# Mutations at a nanobody's interface with a MarR family regulator

The target was a MarR family winged helix-turn-helix transcriptional regulator from Eubacteriales.

Target sequence: MFLYSIKECVEKSDCHEGVYLSEVAEYMKLSIPETSKMVKSLENKGYIIWKLDEKKERTYLVLTNKAIELSNCQKEKMIEAYEKIISNIQEDDLAVTRCTLRKIRQLMEEIK

Starting nanobody, numbered sequentially along the chain: EVQLVESGGGLVQAGGSLRLSCVASGIDVEDSALAWYRQPPGNERDWVATIIGDSTYYADSVKGRFTVSRDNAKNTLYLQMNSLEPEDTATYYCWDQFYEIWGQGTLVTVSS

Here is the predicted structure of the unmutated complex.
Amino acid sequence: MFLYSIKECVEKSDCHEGVYLSEVAEYMKLSIPETSKMVKSLENKGYIIWKLDEKKERTYLVLTNKAIELSNCQKEKMIEAYEKIISNIQEDDLAVTRCTLRKIRQLMEEIK
Amino acid sequence: EVQLVESGGGLVQAGGSLRLSCVASGIDVEDSALAWYRQPPGNERDWVATIIGDSTYYADSVKGRFTVSRDNAKNTLYLQMNSLEPEDTATYYCWDQFYEIWGQGTLVTVSS
Repeated sequence: MFLYSIKECVEKSDCHEGVYLSEVAEYMKLSIPETSKMVKSLENKGYIIWKLDEKKERTYLVLTNKAIELSNCQKEKMIEAYEKIISNIQEDDLAVTRCTLRKIRQLMEEIK
Repeated sequence: EVQLVESGGGLVQAGGSLRLSCVASGIDVEDSALAWYRQPPGNERDWVATIIGDSTYYADSVKGRFTVSRDNAKNTLYLQMNSLEPEDTATYYCWDQFYEIWGQGTLVTVSS
């Protein structure tokens, strides 16, 4: 959920094995206070740690191995569910669905 | 409005101790990345210490002598400075990384 979003943010960032809080806030469209509170909850559960970028004199957050394992497990379950669903759907129906989703994505980008 | 107000500066003899306070309003110190900086006379501001989440970080020049902490109930950041040296003479500022807001500073003078 929130942890998966942070993992996506780290993967898209070129920063030091992690991501700054402001980048997470921007990615998730949340205020700084909202993001900080959510990150504090993840820290308390052992899913993130803070590190100092001494060159920039700024702190960034890093996912722990516990968080990475949980995220991978959830991803594997989602893929298995998706494949099971897709295997029971006719290719023609899938093609229509892909087209519709493409249109929705395009319209969402135009609103932005 | 976010504000940071430092206090506790003064004149102290070398080898002495002093505790600085930074009272925050408009933010919760518990959920913030807060730091102490110092500006020696005629020089640029230098990083001293950072506290975020359960983690603390220190500049090499102050490790073992200074301790950063916070009191969430009083919404206050502290800097405990022990074994003070004349080189520690500076105006000390607190800084919030997320909002990029500075306090007004408090002067610490360490006499030989």

All structures and outcomes described here were computed predictions, and none was measured in a laboratory.

## CDR2 and the target's strands

The binder mutation I52V, in CDR2, ranked better than the starting design. Valine lay against the target's W50 and T59, as isoleucine had, and the binder's D54 gained a salt bridge to the target's K40. Removing a methyl group may have let the loop settle more comfortably while preserving its hydrophobic contact. This variant became the running best.

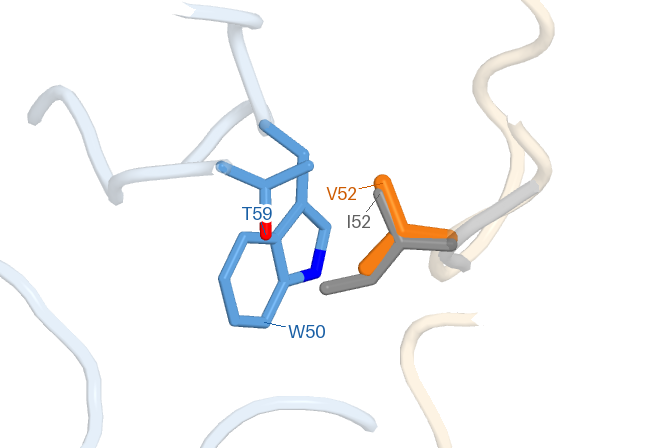
I52V is shown beside the target's W50 and T59, with the old side chain gray, the new one orange and target residues blue. Here and below, any dashes link polar atoms that lie close in one sampled model; some don't hold up in repeat predictions, and the text doesn't count them.

With V52Y, predicted affinity fell sharply. Valine had fitted against the target's W50 and T59, whereas the tyrosine variant could not be placed reliably on the target. A large aromatic ring probably exceeded the space available.

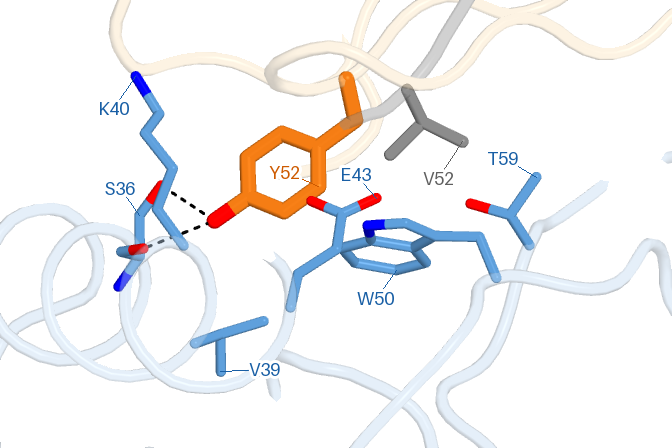
V52Y is shown with the target's S36, V39, K40, E43, W50 and T59.

V52L also ranked far below the running best, and an uncertain binding mode replaced valine's contacts with the target's W50 and T59. Leucine has the same mass as the original isoleucine but branches farther from the backbone. The site therefore seemed sensitive to shape, favoring a branch at the β-carbon.

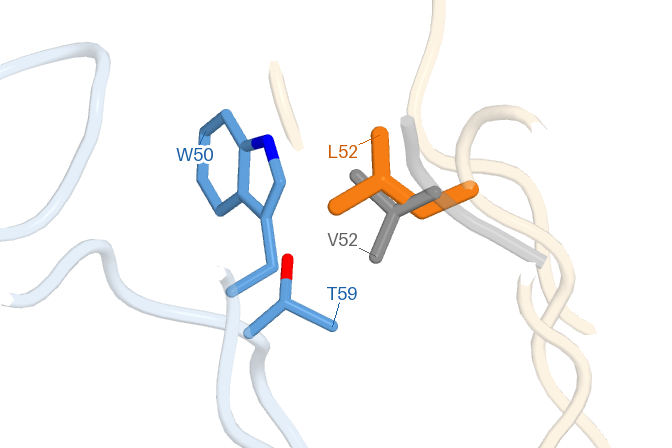
V52L is shown near the target's W50 and T59.

## CDR3 and CDR2 across the helices and strands

In CDR3, F98R caused a large decrease in predicted affinity. Phenylalanine had rested on the target's L21, I32 and W50, a hydrophobic patch spanning helix and strand. With arginine, no dependable arrangement of the complex emerged, plausibly because a flexible, charged side chain suited that patch poorly.

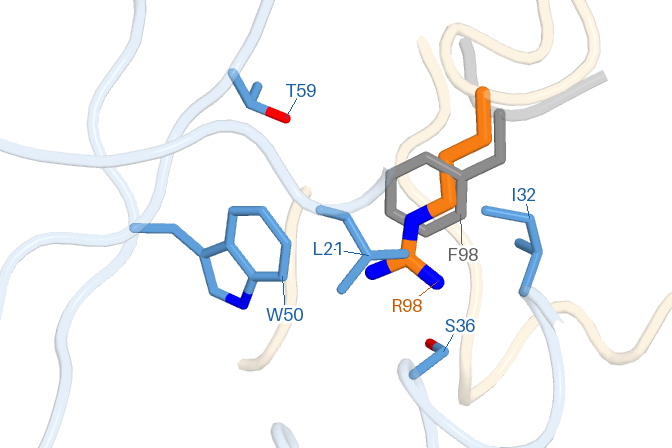
F98R, laid onto the earlier design's pose, is shown with the target's L21, I32, S36, W50 and T59.

G53S, in CDR2, left the ranking essentially unchanged. Glycine had only grazed the target's K40, E43 and W50. Serine formed a hydrogen bond to E43, and the binder's W95 reached the target's R58. However, the binder's D54 lost its salt bridge to K40 and its backbone hydrogen bond to E43, while escaping that glutamate's like charge. Gains and losses apparently balanced, and glycine was retained.

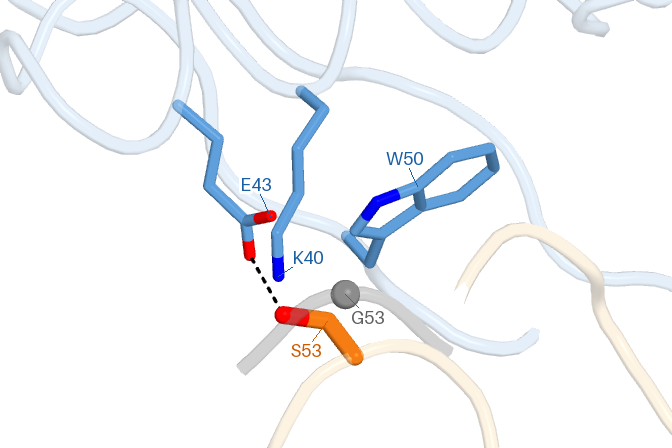
G53S is shown with the target's K40, E43 and W50.

The CDR2 variant Y57I ranked lower than the running best. Tyrosine had hydrogen-bonded to the backbone of the target's W50 and leaned against K51 and L52; isoleucine kept only the L52 contact. The salt bridge to the target's K40 also passed from the binder's D54 to its E30. The smaller side chain probably covered too little of the strand.

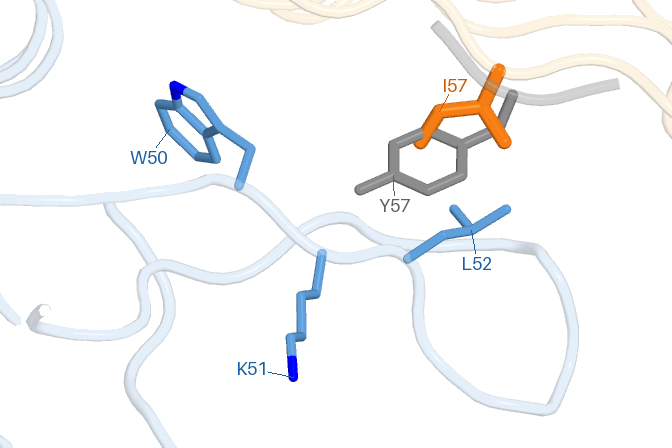
Y57I is shown beside the target's W50, K51 and L52.

Predicted affinity dropped steeply with Y99K, in CDR3. Tyrosine had made only marginal contact with the target's P33, yet the lysine variant had no well-defined position on the target. So slight a contact did not explain so large a loss, although a positive charge beside the hydrophobic F98 site may have been unfavorable.

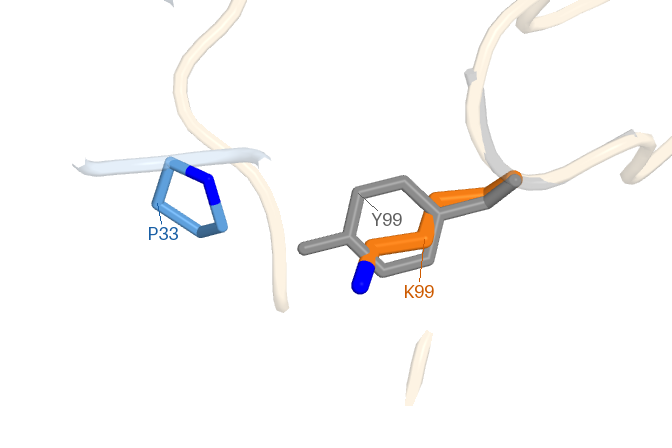
Y99K, laid onto the earlier design's pose, is shown near the target's P33.

F98L ranked worse. Phenylalanine had spanned the target's L21, I32 and W50, whereas leucine left the placement of the binder in doubt. The loss was smaller than with arginine, suggesting that hydrophobicity helped but that the patch also needed the breadth of an aromatic ring.

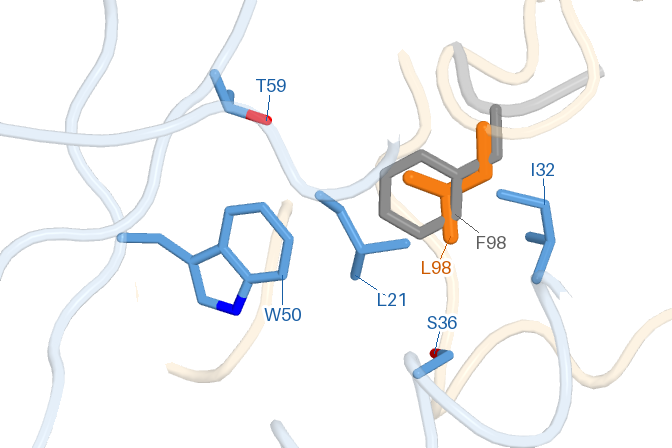
F98L is shown with the target's L21, I32, S36, W50 and T59.

Shortening the neighboring CDR3 residue through Q97N lowered predicted affinity. Glutamine had lain along the target's R58 and T59, hydrogen-bonding to the backbone and side chain of T59. Asparagine kept those bonds and the R58 contact, and added a bond to the target's E57 backbone. It no longer packed against T59, which the binder's A33 now met, and the binder's F98 lost the target's I32. The shorter reach may have displaced the loop at the expense of hydrophobic packing.

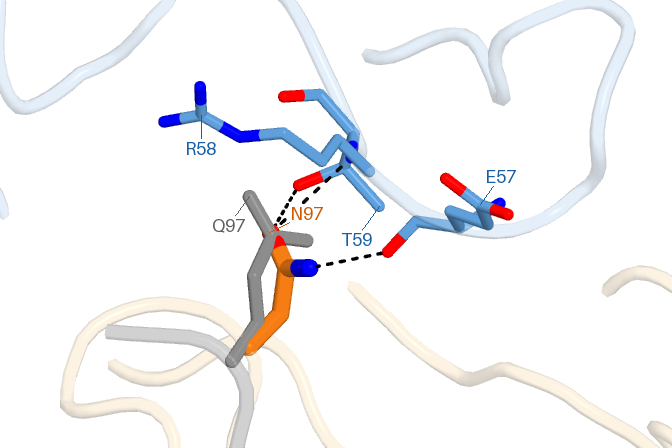
Q97N is shown with the target's E57, R58 and T59.

Y57V ranked below the running best. Tyrosine's hydrogen bond to the target's W50 and its packing along K51 and L52 gave way to a faint contact with L52. The binder's E30 came against the target's K40, but D54 lost its salt bridge there. Like isoleucine, valine seemed too small to replace the ring.

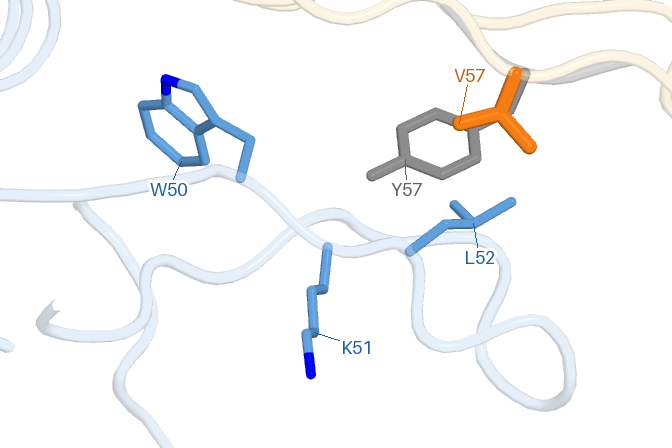
Y57V is shown beside the target's W50, K51 and L52.

Predicted affinity also decreased with Y57E. Tyrosine had covered the target's K51 and L52, whereas the glutamate variant yielded no trustworthy model of the complex. Glutamate could in principle have paired with K51, but this surface apparently favored broad nonpolar contact over a complementary charge.

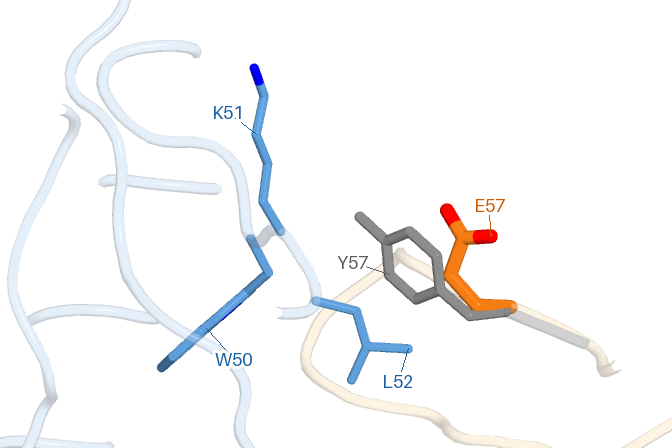
Y57E is shown near the target's W50, K51 and L52.

V52M ranked lower as well. Valine's fit against the target's W50 and T59 was replaced by an unresolved binding mode. Methionine is hydrophobic but long and unbranched, so the result supported a preference for compact, β-branched residues.

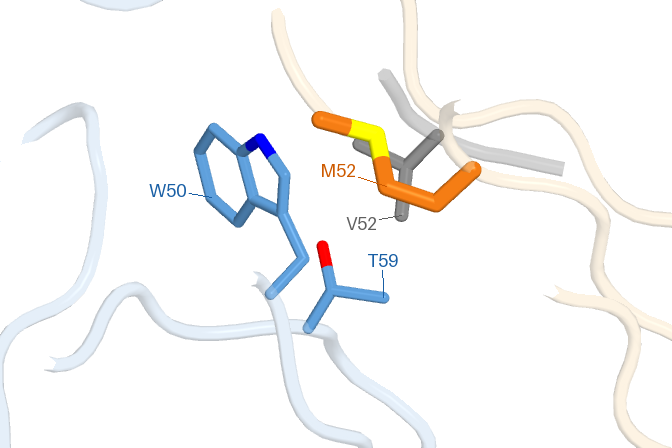
V52M is shown near the target's W50 and T59.

With Y57F, predicted affinity rose. Removing the hydroxyl eliminated the hydrogen bond to the target's W50 backbone, but the ring remained on K51 and L52 and now also reached T59. The binder's W95 gained contact with the target's R58. Together with the other substitutions here, this suggested that the ring mattered and the hydrogen bond was dispensable. The variant, carrying I52V and Y57F, became the running best.

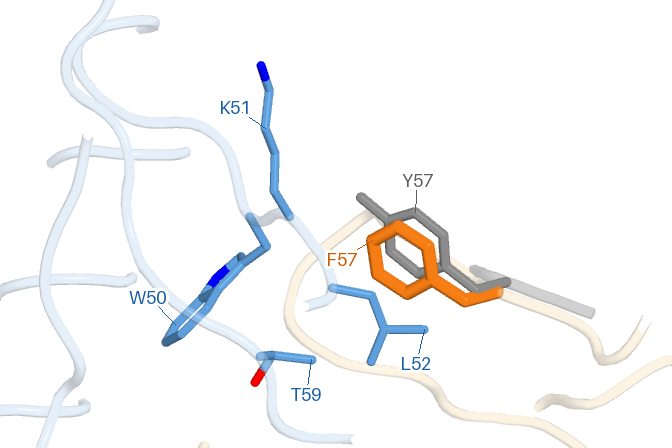
Y57F is shown with the target's W50, K51, L52 and T59.

## CDR3 beside P33 and R58

Y99F ranked about level with the running best and was not carried forward. In that design, tyrosine sat against the target's I32 and P33, and phenylalanine did the same. The hydroxyl appeared to contribute little, with either ring suiting this nonpolar stretch of helix.

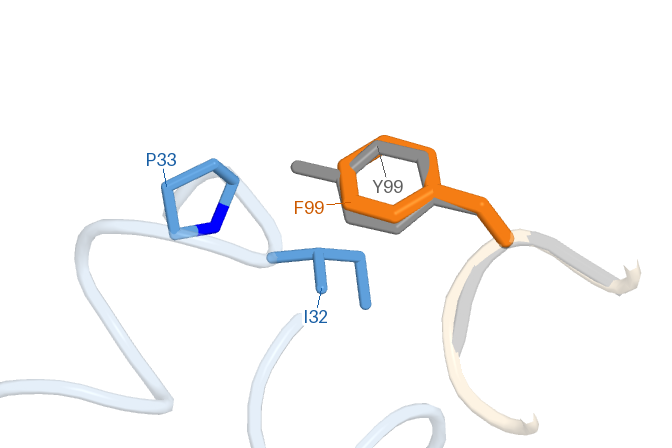
Y99F is shown beside the target's I32 and P33.

The adjacent mutation, E100F, decreased predicted affinity. Glutamate had formed a salt bridge with the target's R58, which phenylalanine merely brushed. The binder's W95 also lost R58 and its Y99 lost the target's P33, although F57 gained contact with the target's W50. The charge pair had probably helped to position CDR3.

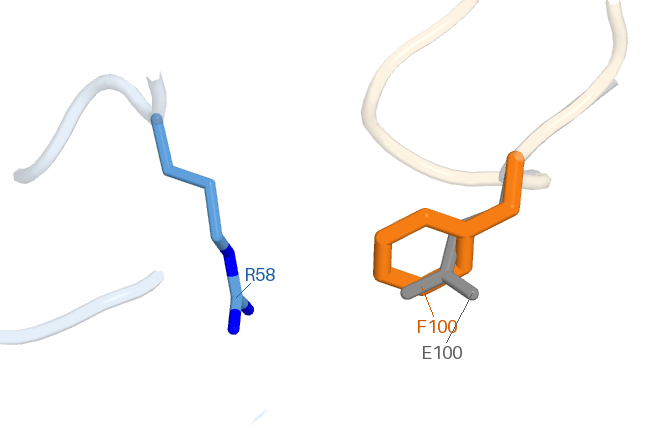
E100F is shown near the target's R58.

## CDR1, CDR2 and the helix around K40

G53L ranked far worse despite making new contacts. Glycine had scarcely met the target's E43 and W50, whereas leucine pressed against V39, K40 and W50. The binder's D31 and F57 gained contact with the target's K37 and W50, respectively, while D54 lost its packing against E43. The added bulk may have crowded the junction of helix and strand or strained the CDR2 loop.

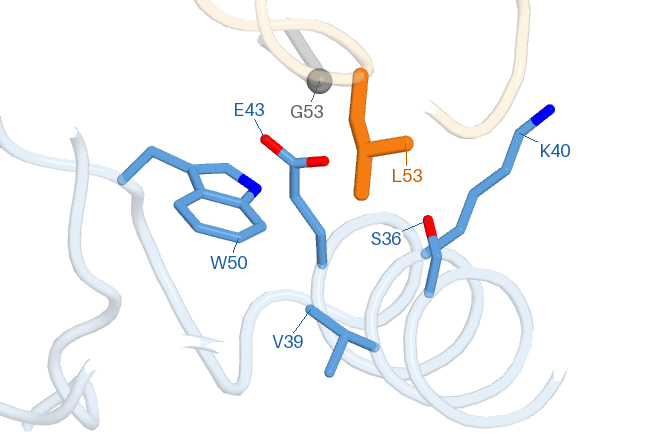
G53L is shown with the target's S36, V39, K40, E43 and W50.

D31L, in CDR1, increased predicted affinity. Aspartate had contributed only a backbone hydrogen bond to the target's S36. Leucine preserved that bond and added side-chain packing against S36 and K40, although the binder's Y99 lost contact with the target's P33. A lysine has a long hydrocarbon stem, which probably offered leucine a suitable surface. D31L joined I52V and Y57F in the running best.

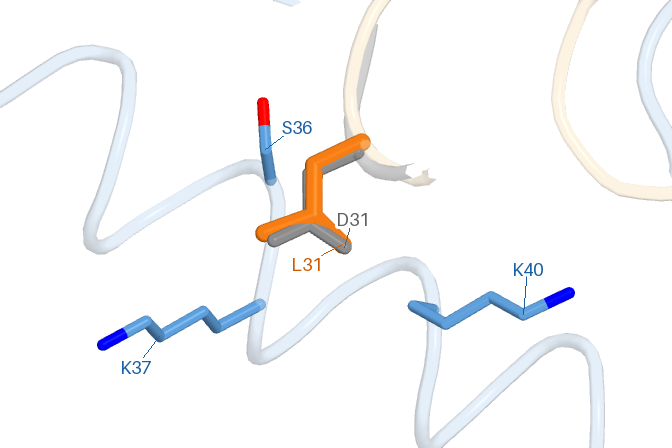
D31L is shown beside the target's S36, K37 and K40.

G53E brought a large fall in predicted affinity. Where glycine had made only glancing contacts, glutamate crowded against the target's K40, E43 and W50, forming a salt bridge to K40 but approaching the like-charged E43. The binder's E30 also paired with K40, and F57 touched the target's T59. Meanwhile, the binder's L31 lost K40, and D54 lost both its salt bridge and its backbone hydrogen bond. Repulsion may have contributed, but leucine's similar outcome pointed to bulk as the shared problem.

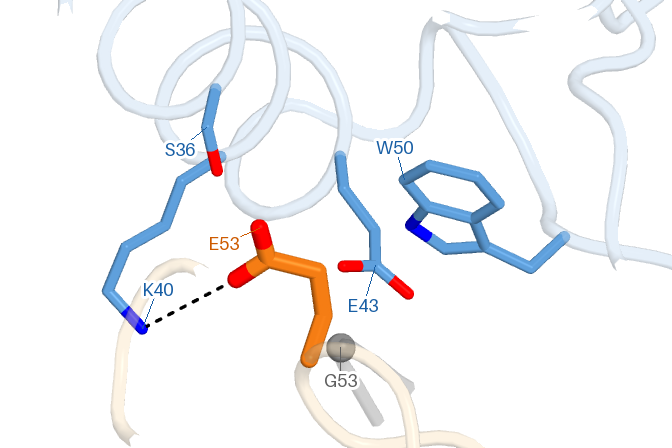
G53E is shown with the target's S36, K40, E43 and W50.

## The interface as a whole

The best design overall combined D31L, I52V and Y57F. It ranked far better than the starting nanobody, and its interface was predicted with moderate confidence.

Final sequence: EVQLVESGGGLVQAGGSLRLSCVASGIDVELSALAWYRQPPGNERDWVATIVGDSTFYADSVKGRFTVSRDNAKNTLYLQMNSLEPEDTATYYCWDQFYEIWGQGTLVTVSS

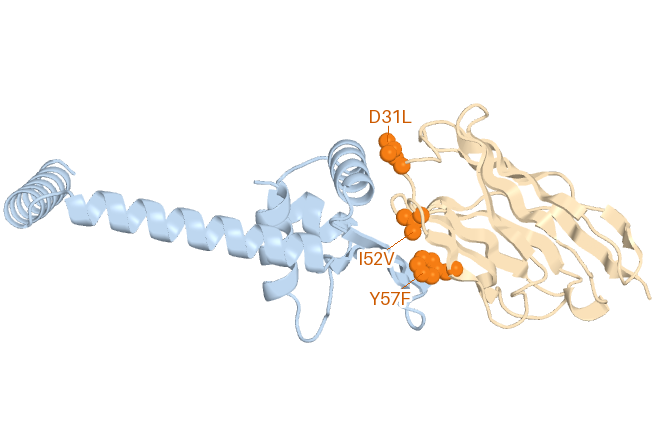
The final complex is shown with the target pale blue, the binder pale orange and the side chains that differ from the start as orange spheres.

The predictions favored closely fitted hydrophobic side chains. Binder position 52 needed a compact, β-branched residue against the target's W50 and T59, with valine the best of those tried. Phenylalanine was preferred at position 57, along the target's K51 and L52, and at position 98, over L21, I32 and W50. Either tyrosine or phenylalanine suited position 99 near the target's I32, while leucine at position 31 made use of the helix surface at S36 and K40.

Among polar residues, the predictions favored glutamine at binder position 97, hydrogen-bonded to the target's T59, and glutamate at position 100, paired with R58. The binder's D54 engaged the target's K40 and E43, and its framework residues Y37 and W47 met the target's E57, but these positions were not varied.

The changes to avoid were side chains larger than serine at binder position 53, longer or differently branched residues at 52, loss of the rings at 57, 98 and 99, shortening at 97 and removal of the charge at 100. An added hydrogen bond or salt bridge did not raise predicted affinity when it came at the expense of neighboring contacts.